Student: An isoleucine in a loop of the target, a thioredoxin family protein from Enterococcus, sits where the first and third helices of a minibinder meet its surface. What does the site around it want from a binder?

The target sequence is: MKETSISVSEHQKKIPVNKKIAEAYKENTKNFIQINPENLKNIVKEKRNKDIFVYFGRLSCPYCRNFVSLLTKDKLSNFDIYYIDTEDTDENLQIKKERTEYEIDSVPSFIKITKNTFIKFNIEDGNFSNFFGI

The starting binder is: QSLEDLAFRLLKEAKGSLSAFAEGFKKEAPGMSLKALKFFRSTMFEIKLSAEDEEFQEYFDGLYTEEKLKEAKEAVSEVLKKREEELQ

Modelled complex:
């Protein structure tokens, strides 16, 4: 008949979050300063003329887990990195509003908030050292 | 195609053979940036950690032990190391 069965399943398995994967994510983010959107507003007001680095992500996101493993390299861990956990975005209007304000369409996202604007780290092509120091 | 999808496809096609996995990955690696290779190595690390999961073992017909997956990740690490040396 004309139905040539494509034997390949259309549903690829994701790597499920098991205990060891969760522990690795916790270790890679242990030095991040976890905050909520109201905390971020206060930090931006209080840290005049200082760059503020913010990571948006969640444990259940495989790309987020990979991203934090690279971000945590020893010499880059000397910077304060604020972390907004996006796991509950669908149920938290303040997180949704903050993501809209900083144009966080997807996670992981890593931004630098400056005096007048914010700059998104280019996940695909960015260099962490340049982003932190320049 | 996500790097997770690529890893699973290469493992599926290799049918438990580490040499087949390594050969398949080496055909893909020239098209991957240094960052993509680092993400792929991290993905292989998580796949190794998934060896304890029953769903993972069922999907791969028990062909991939944790030790085999560790060796598969090491094959990826060697390709990454060579790429890093070439880009210096």
């Amino acid at each position: 008949m004309k139905e040539t069965s494509i034997s390949v399943s259309e549903h690829q398995k994701k790597i499920p979050v098991n205990k060891k994967i969760a522990e690795a994510y916790k270790e890679n983010t242990k030095n991040f300063i976890q905050i909520n959107p109201e905390n971020l507003k206060n930090i931006v007001k209080e840290k005049r003329n200082k760059d503020i680095f913010v990571y948006f992500g969640r444990l259940s996101c495989p790309y987020c887990r990979n991203f934090v493993s690279l971000l945590t390299k020893d010499k880059l861990s000397n910077f304060d990195i604020y972390y907004i956990d996006t796991e509950d975005t669908d149920e938290n209007l303040q997180i949704k509003k903050e993501r809209t304000e900083y144009e966080i369409d997807s996670v992981p996202s890593f931004i630098k908030i400056t005096k007048n604007t914010f700059i998104k780290f280019n996940i695909e092509d960015g260099n962490f050292s340049n982003f932190f120091g320049i | 195609q996500s790097l997770e999808d690529l890893a699973f496809r290469l493992l599926k096609e290799a049918k438990g053979s580490l040499s087949a996995f390594a050969e398949g990955f080496k055909k893909e690696a020239p098209g991957m940036s240094l960052k993509a290779l680092k993400f792929f190595r991290s993905t292989m690390f998580e796949i190794k950690l998934s060896a304890e999961d029953e769903e993972f073992q069922e999907y791969f017909d028990g062909l991939y032990t944790e030790e085999k997956l560790k060796e598969a990740k090491e094959a990826v690490s060697e390709v990454l190391k060579k790429r890093e040396e070439e880009l210096q």

Tutor: The structures and outcomes here are all computed, not measured. That residue is the target's Ile15. The binder's helix 3 supplies most of the interface, running from target Ile123 and Glu124, past Asn66 and Arg65, to Lys20 and Ile21. Each trial mutates the template, meaning the best binder so far, and only an improvement is carried forward.

Student: Does the Leu49Tyr variant bind the target more tightly than the template?

Tutor: No, predicted binding is far weaker. Leu49, on helix 3, rests against target Lys20 and Ile21, and its backbone hydrogen-bonds to Asn18. With tyrosine, no reliable binding arrangement emerges, perhaps because the ring is too bulky.

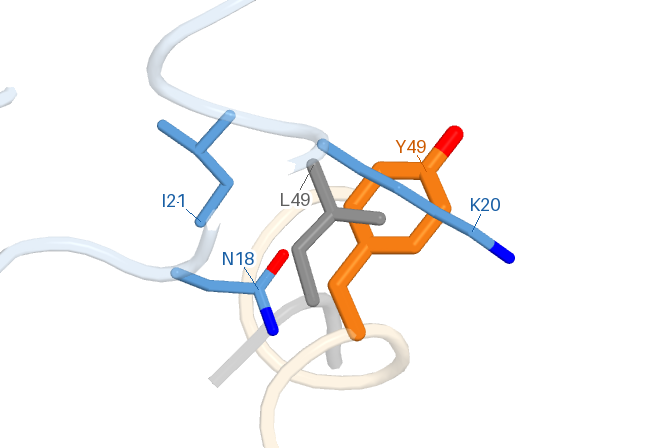
Leu49Tyr, with the old side chain in gray, the new one in orange, and target Asn18, Lys20 and Ile21 in blue. These views use one predicted model apiece and draw its polar contacts as dashes; a bond that most other predictions lack is treated as absent in the text.

Student: Does Leu49Asp improve complementarity at the interface?

Tutor: No, modelled binding worsens greatly, and the binder cannot be placed with confidence. Aspartate might seem a partner for target Lys20, but it probably cannot replace leucine's nonpolar contact with Ile21 and the lysine's hydrocarbon stem.

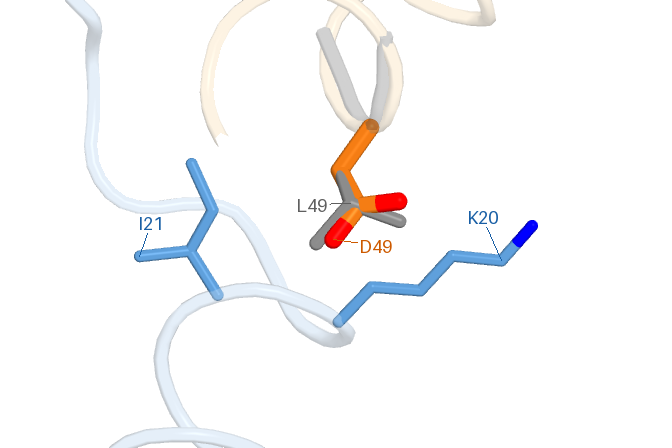
Leu49Asp laid onto the template's pose, beside target Lys20 and Ile21.

Student: Is Phe8Glu enhancing, neutral or detrimental for affinity?

Tutor: Strongly detrimental, in the prediction. Phe8, on helix 1, lies against target Ile15, while the glutamate variant has no dependable pose. A charge beside that hydrophobic side chain is likely costly.

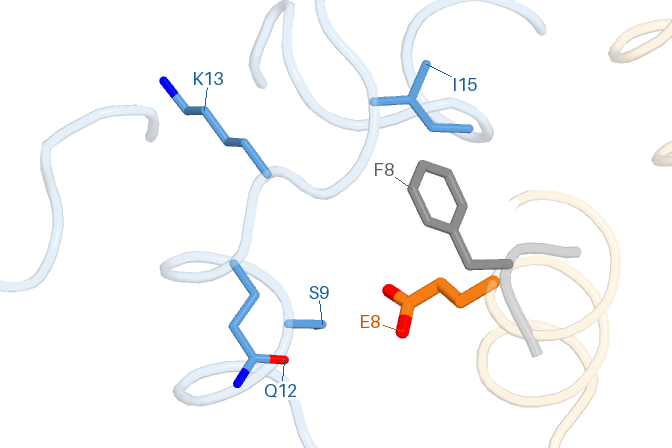
Phe8Glu with target Ser9, Gln12, Lys13 and Ile15.

Student: Is Ile47Leu a neutral change for binding?

Tutor: No, it is predicted to be beneficial, and it enters the template. Either side chain reaches target Ile15 from helix 3, but the binder shifts. Its Lys35 gains a salt bridge to target Glu124 and loses a hydrogen bond to Ile123, while its Phe39 trades Leu70 and Ile123 for Pro62. Leucine branches farther from the backbone, which may suit both helix and packing.

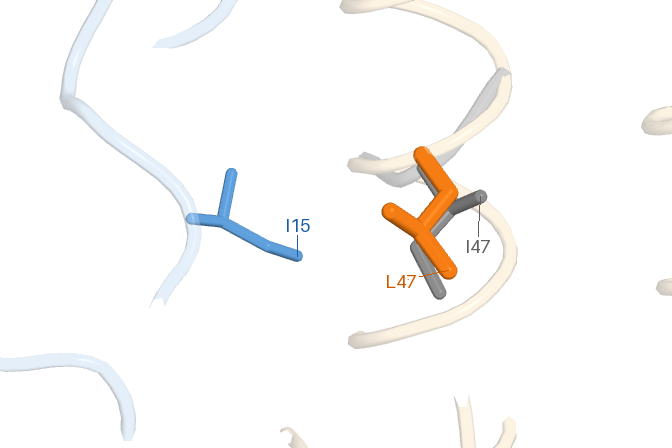
Ile47Leu beside target Ile15.

Student: Does Lys35Thr help or hurt?

Tutor: It helps greatly in the model, and is carried forward. This helix 3 position gives up its salt bridge but stays against target Ile123 and Glu124, now hydrogen-bonding to the backbone of both. A short polar residue seems to fit that loop better. Elsewhere, binder Leu3 meets target Tyr63, Glu4 pairs with target Arg65, and Ser33 bonds to target Glu124, so the gain may be spread out.

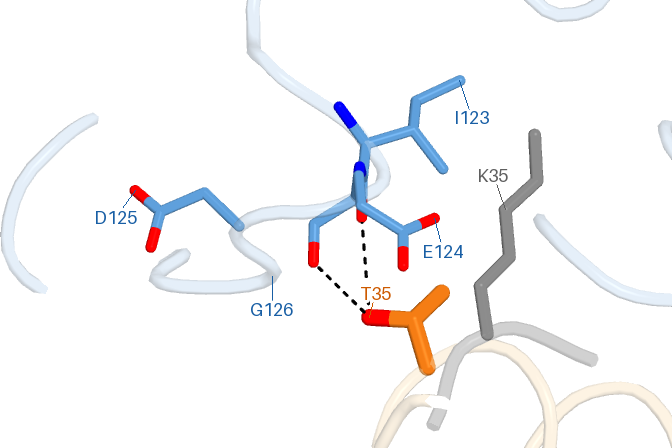
Lys35Thr with target Ile123, Glu124, Asp125 and Gly126.

Student: If Ser33Tyr were built, would it beat the template?

Tutor: Probably not; it is expected to fall far short. Ser33 makes its hydrogen bond to target Glu124 from a binder loop. Tyrosine leaves the docking uncertain, possibly because its hydroxyl sits too far out to substitute.

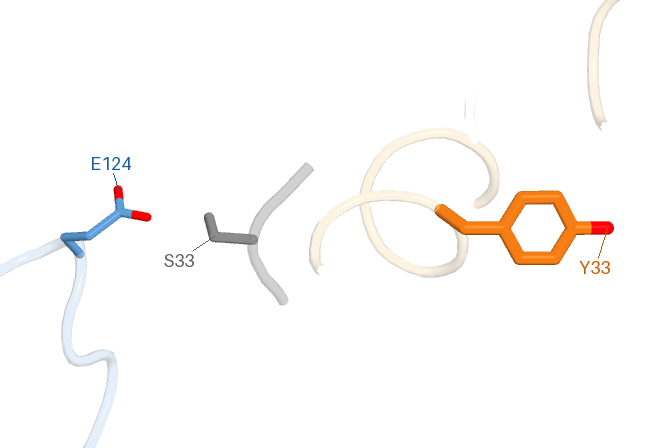
Ser33Tyr laid onto the template's pose, near target Glu124.

Student: Does the Ser2Phe variant bind more tightly?

Tutor: No, computed binding is essentially unchanged. Serine and phenylalanine alike only graze target Tyr63 from the binder's tip, so the ring appears to add little. Binder Glu4 loses its salt bridge to Arg65 without evident cost.

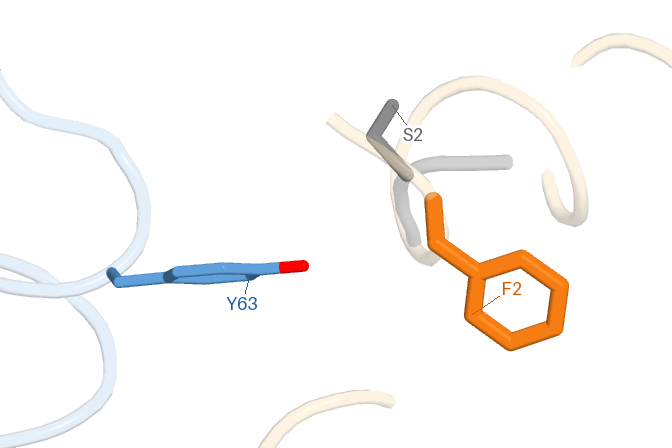
Ser2Phe near target Tyr63.

Student: Does Leu49Ile improve the fit to the target?

Tutor: No, predicted binding worsens sharply. Isoleucine still touches target Lys20 and Ile21, but the backbone hydrogen bond to Asn18 gives way to simple contact. The binder moves, and its Glu4 leaves target Lys14 and Ile15 for Gln12. Leucine's shape apparently matters here, beyond its hydrophobicity.

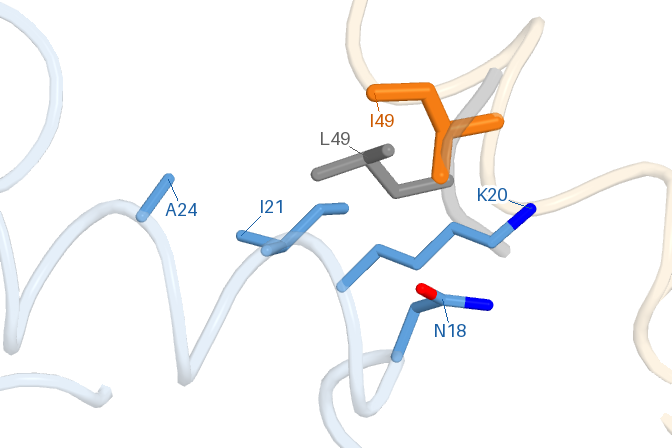
Leu49Ile with target Asn18, Lys20, Ile21 and Ala24.

Student: How would you classify Phe8Val: enhancing, neutral or detrimental?

Tutor: Neutral, as modelled, so phenylalanine stays. In this template the ring covers target Lys13, Lys14 and Ile15, whereas valine makes no lasting contact. The ring thus looks dispensable, suggesting that glutamate's problem is its charge, though that trial uses an earlier template.

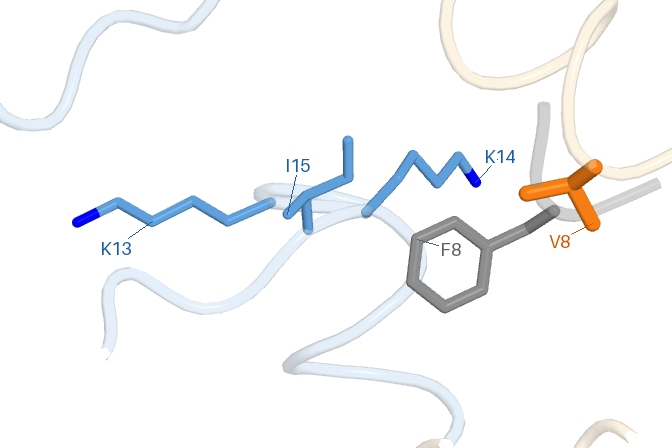
Phe8Val with target Lys13, Lys14 and Ile15.

Student: Is Ser33Gly neutral as far as binding goes?

Tutor: No, it is predicted to be very detrimental, with no trustworthy pose. Glycine removes the hydroxyl and can loosen a loop. Taken with tyrosine, this suggests that the link to target Glu124 needs a small, well-placed hydrogen-bonding group.

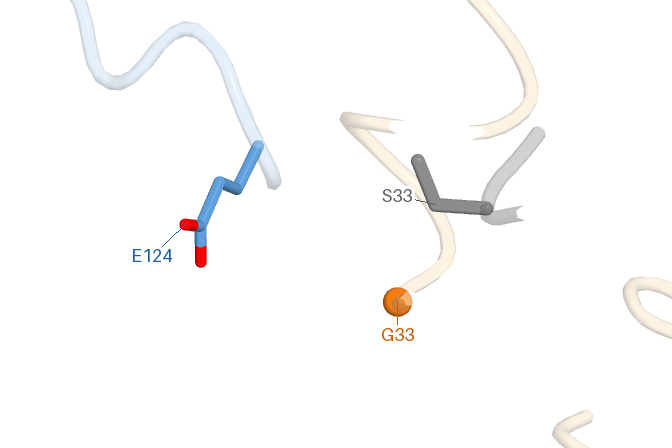
Ser33Gly near target Glu124.

Student: Does Leu47Tyr help or hurt?

Tutor: It hurts badly in the prediction. Leucine's contact with target Ile15 disappears, and tyrosine finds no stable replacement. The binder shifts, pulling its Glu4 off Lys14 and Ile15. The space probably accommodates a medium aliphatic side chain better than a large ring.

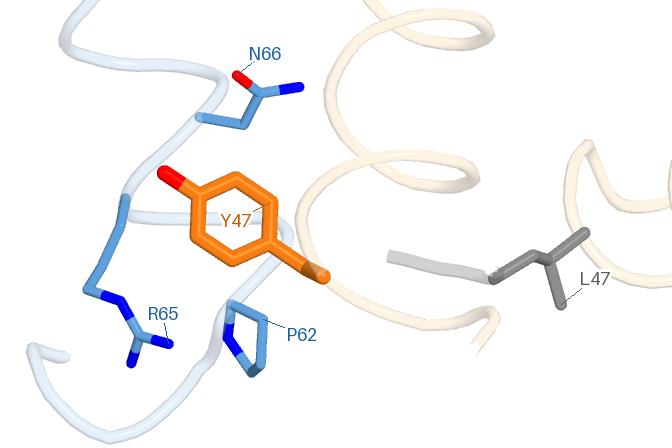
Leu47Tyr, with the old binder laid onto the new pose, near target Pro62, Arg65 and Asn66.

Student: Would a Leu49Ser binder outdo the template?

Tutor: Probably not; its computed binding falls far behind, and its placement is unreliable. Serine is likely too small and polar to cover target Lys20 and Ile21. Together, the substitutions here point to a need for leucine's particular size, shape and nonpolar surface.

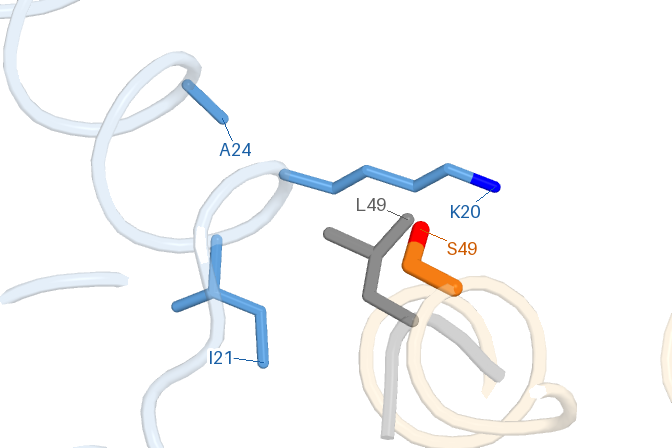
Leu49Ser with target Lys20, Ile21 and Ala24.

Student: Does the Phe45Ala variant hold the target more tightly?

Tutor: No, binding is predicted to be much weaker. Phe45, on helix 3, only brushes target Ala24, and alanine has no consistent contact, so direct contacts hardly explain the drop. The ring may brace its neighbours: binder Phe8 and Glu46 lose target Ile15, and Glu52 loses its packing against target Lys20.

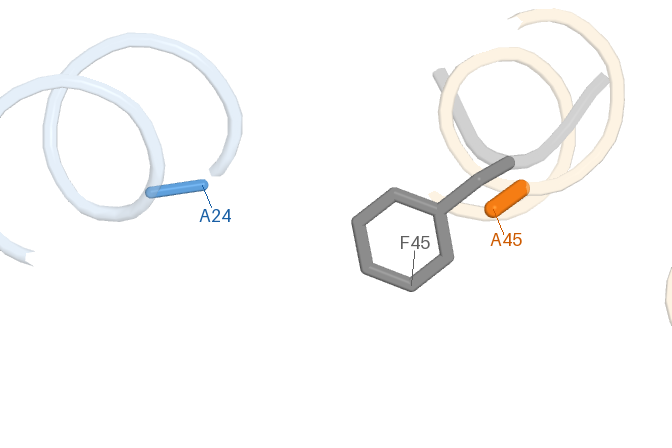
Phe45Ala near target Ala24.

Student: Does Tyr59Asp improve complementarity?

Tutor: No, modelled binding is about the same. On helix 4, tyrosine leans on target Lys13, and aspartate forms a salt bridge with it instead. Surface salt bridges often gain little over contact with water, which may explain the even trade.

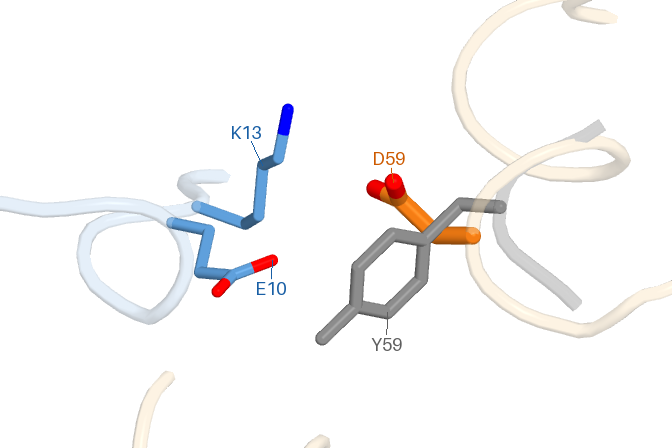
Tyr59Asp with target Glu10 and Lys13.

Student: Is Ser42Tyr enhancing, neutral or detrimental?

Tutor: Enhancing, by prediction, and it joins the template. Serine, midway along helix 3, hydrogen-bonds to target Asn66 and Ser69. Tyrosine instead lies across Arg65, Asn66 and Ser69 and reaches Asn28 with a hydrogen bond. The broader coverage and longer reach plausibly outweigh the lost bonds.

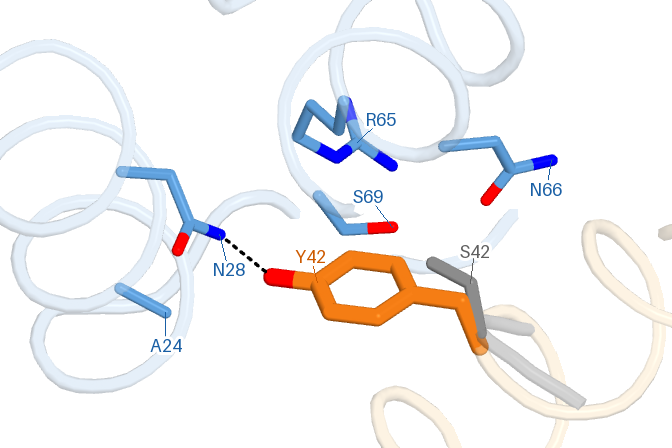
Ser42Tyr with target Ala24, Asn28, Arg65, Asn66 and Ser69.

Student: Is Tyr42Phe a neutral change?

Tutor: No, it is detrimental in the model. The ring still covers target Arg65, Asn66 and Ser69, but the bond to Asn28 is gone. That argues for the hydroxyl's value, although other contacts also change, including loss of binder Ser33's bond to Glu124.

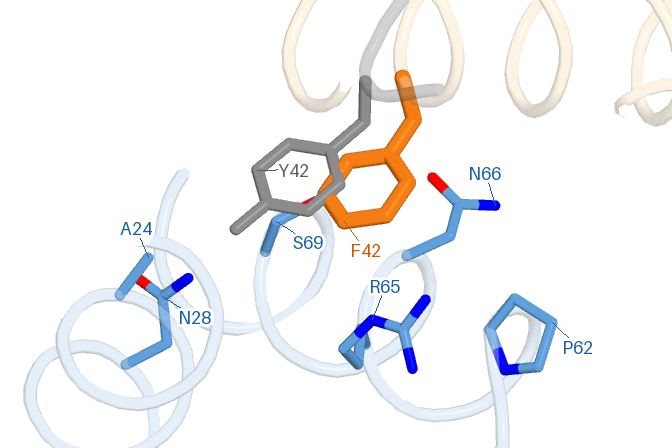
Tyr42Phe with target Asn28, Arg65, Asn66 and Ser69.

Student: Does Phe39Leu help or hurt?

Tutor: It hurts predicted binding severely. From helix 3, Phe39 nestles among target Asn66, Phe67, Leu70 and Ile123. Leucine keeps Asn66 and Leu70 but misses Phe67 and Ile123, and binder Thr35 also loses Ile123. This largely hydrophobic patch seems to need the bigger side chain.

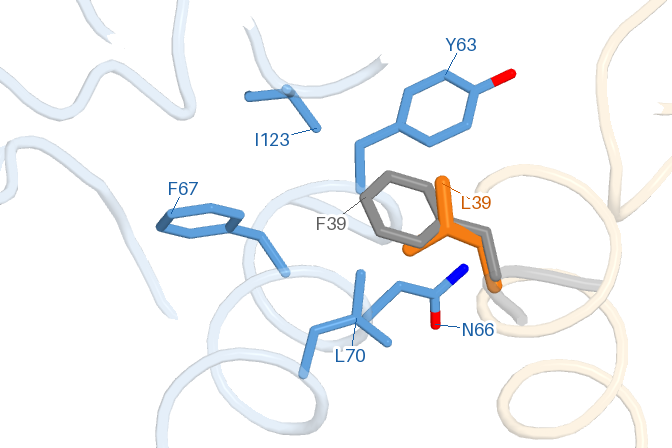
Phe39Leu with target Tyr63, Asn66, Phe67, Leu70 and Ile123.

Student: Which design ranks highest overall?

Tutor: Lys35Thr + Ser42Tyr + Ile47Leu, which is predicted to bind far better than the start.

Its sequence is: QSLEDLAFRLLKEAKGSLSAFAEGFKKEAPGMSLTALKFFRYTMFELKLSAEDEEFQEYFDGLYTEEKLKEAKEAVSEVLKKREEELQ

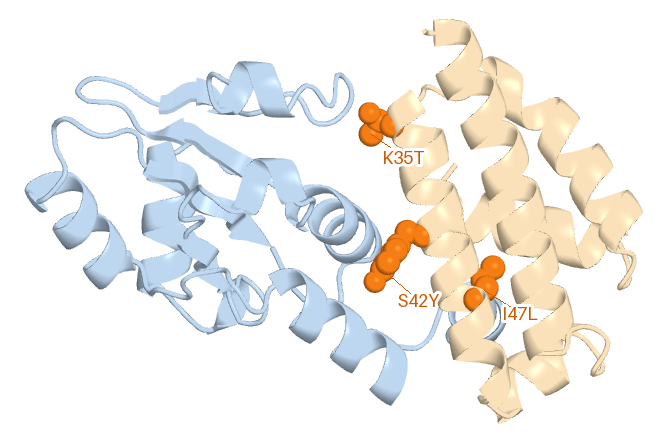
The final complex, with the target pale blue, the binder pale orange, and the side chains from Lys35Thr + Ser42Tyr + Ile47Leu as orange spheres.

Student: So what does this target want from a binder?

Tutor: The predictions favor closely fitted hydrophobic side chains along helix 3: Phe39 against target Phe67, Leu70 and Ile123, Leu47 against Ile15, and Leu49 against Lys20 and Ile21. They also favor polar groups of suitable reach, with the binder's short Ser33 and Thr35 at the target's Glu124 loop and its long Tyr42 extending to Asn28. Binder Phe45 is worth keeping despite its slight contact.

Binder positions 2, 8 and 59 tolerate some change, though a negative charge at 8 is disfavored. The predictions also advise against tyrosine at 47, smaller side chains at 39 or 45, dropping the hydroxyl at 42, glycine or a bulky ring at 33, and replacing Leu49, even with isoleucine.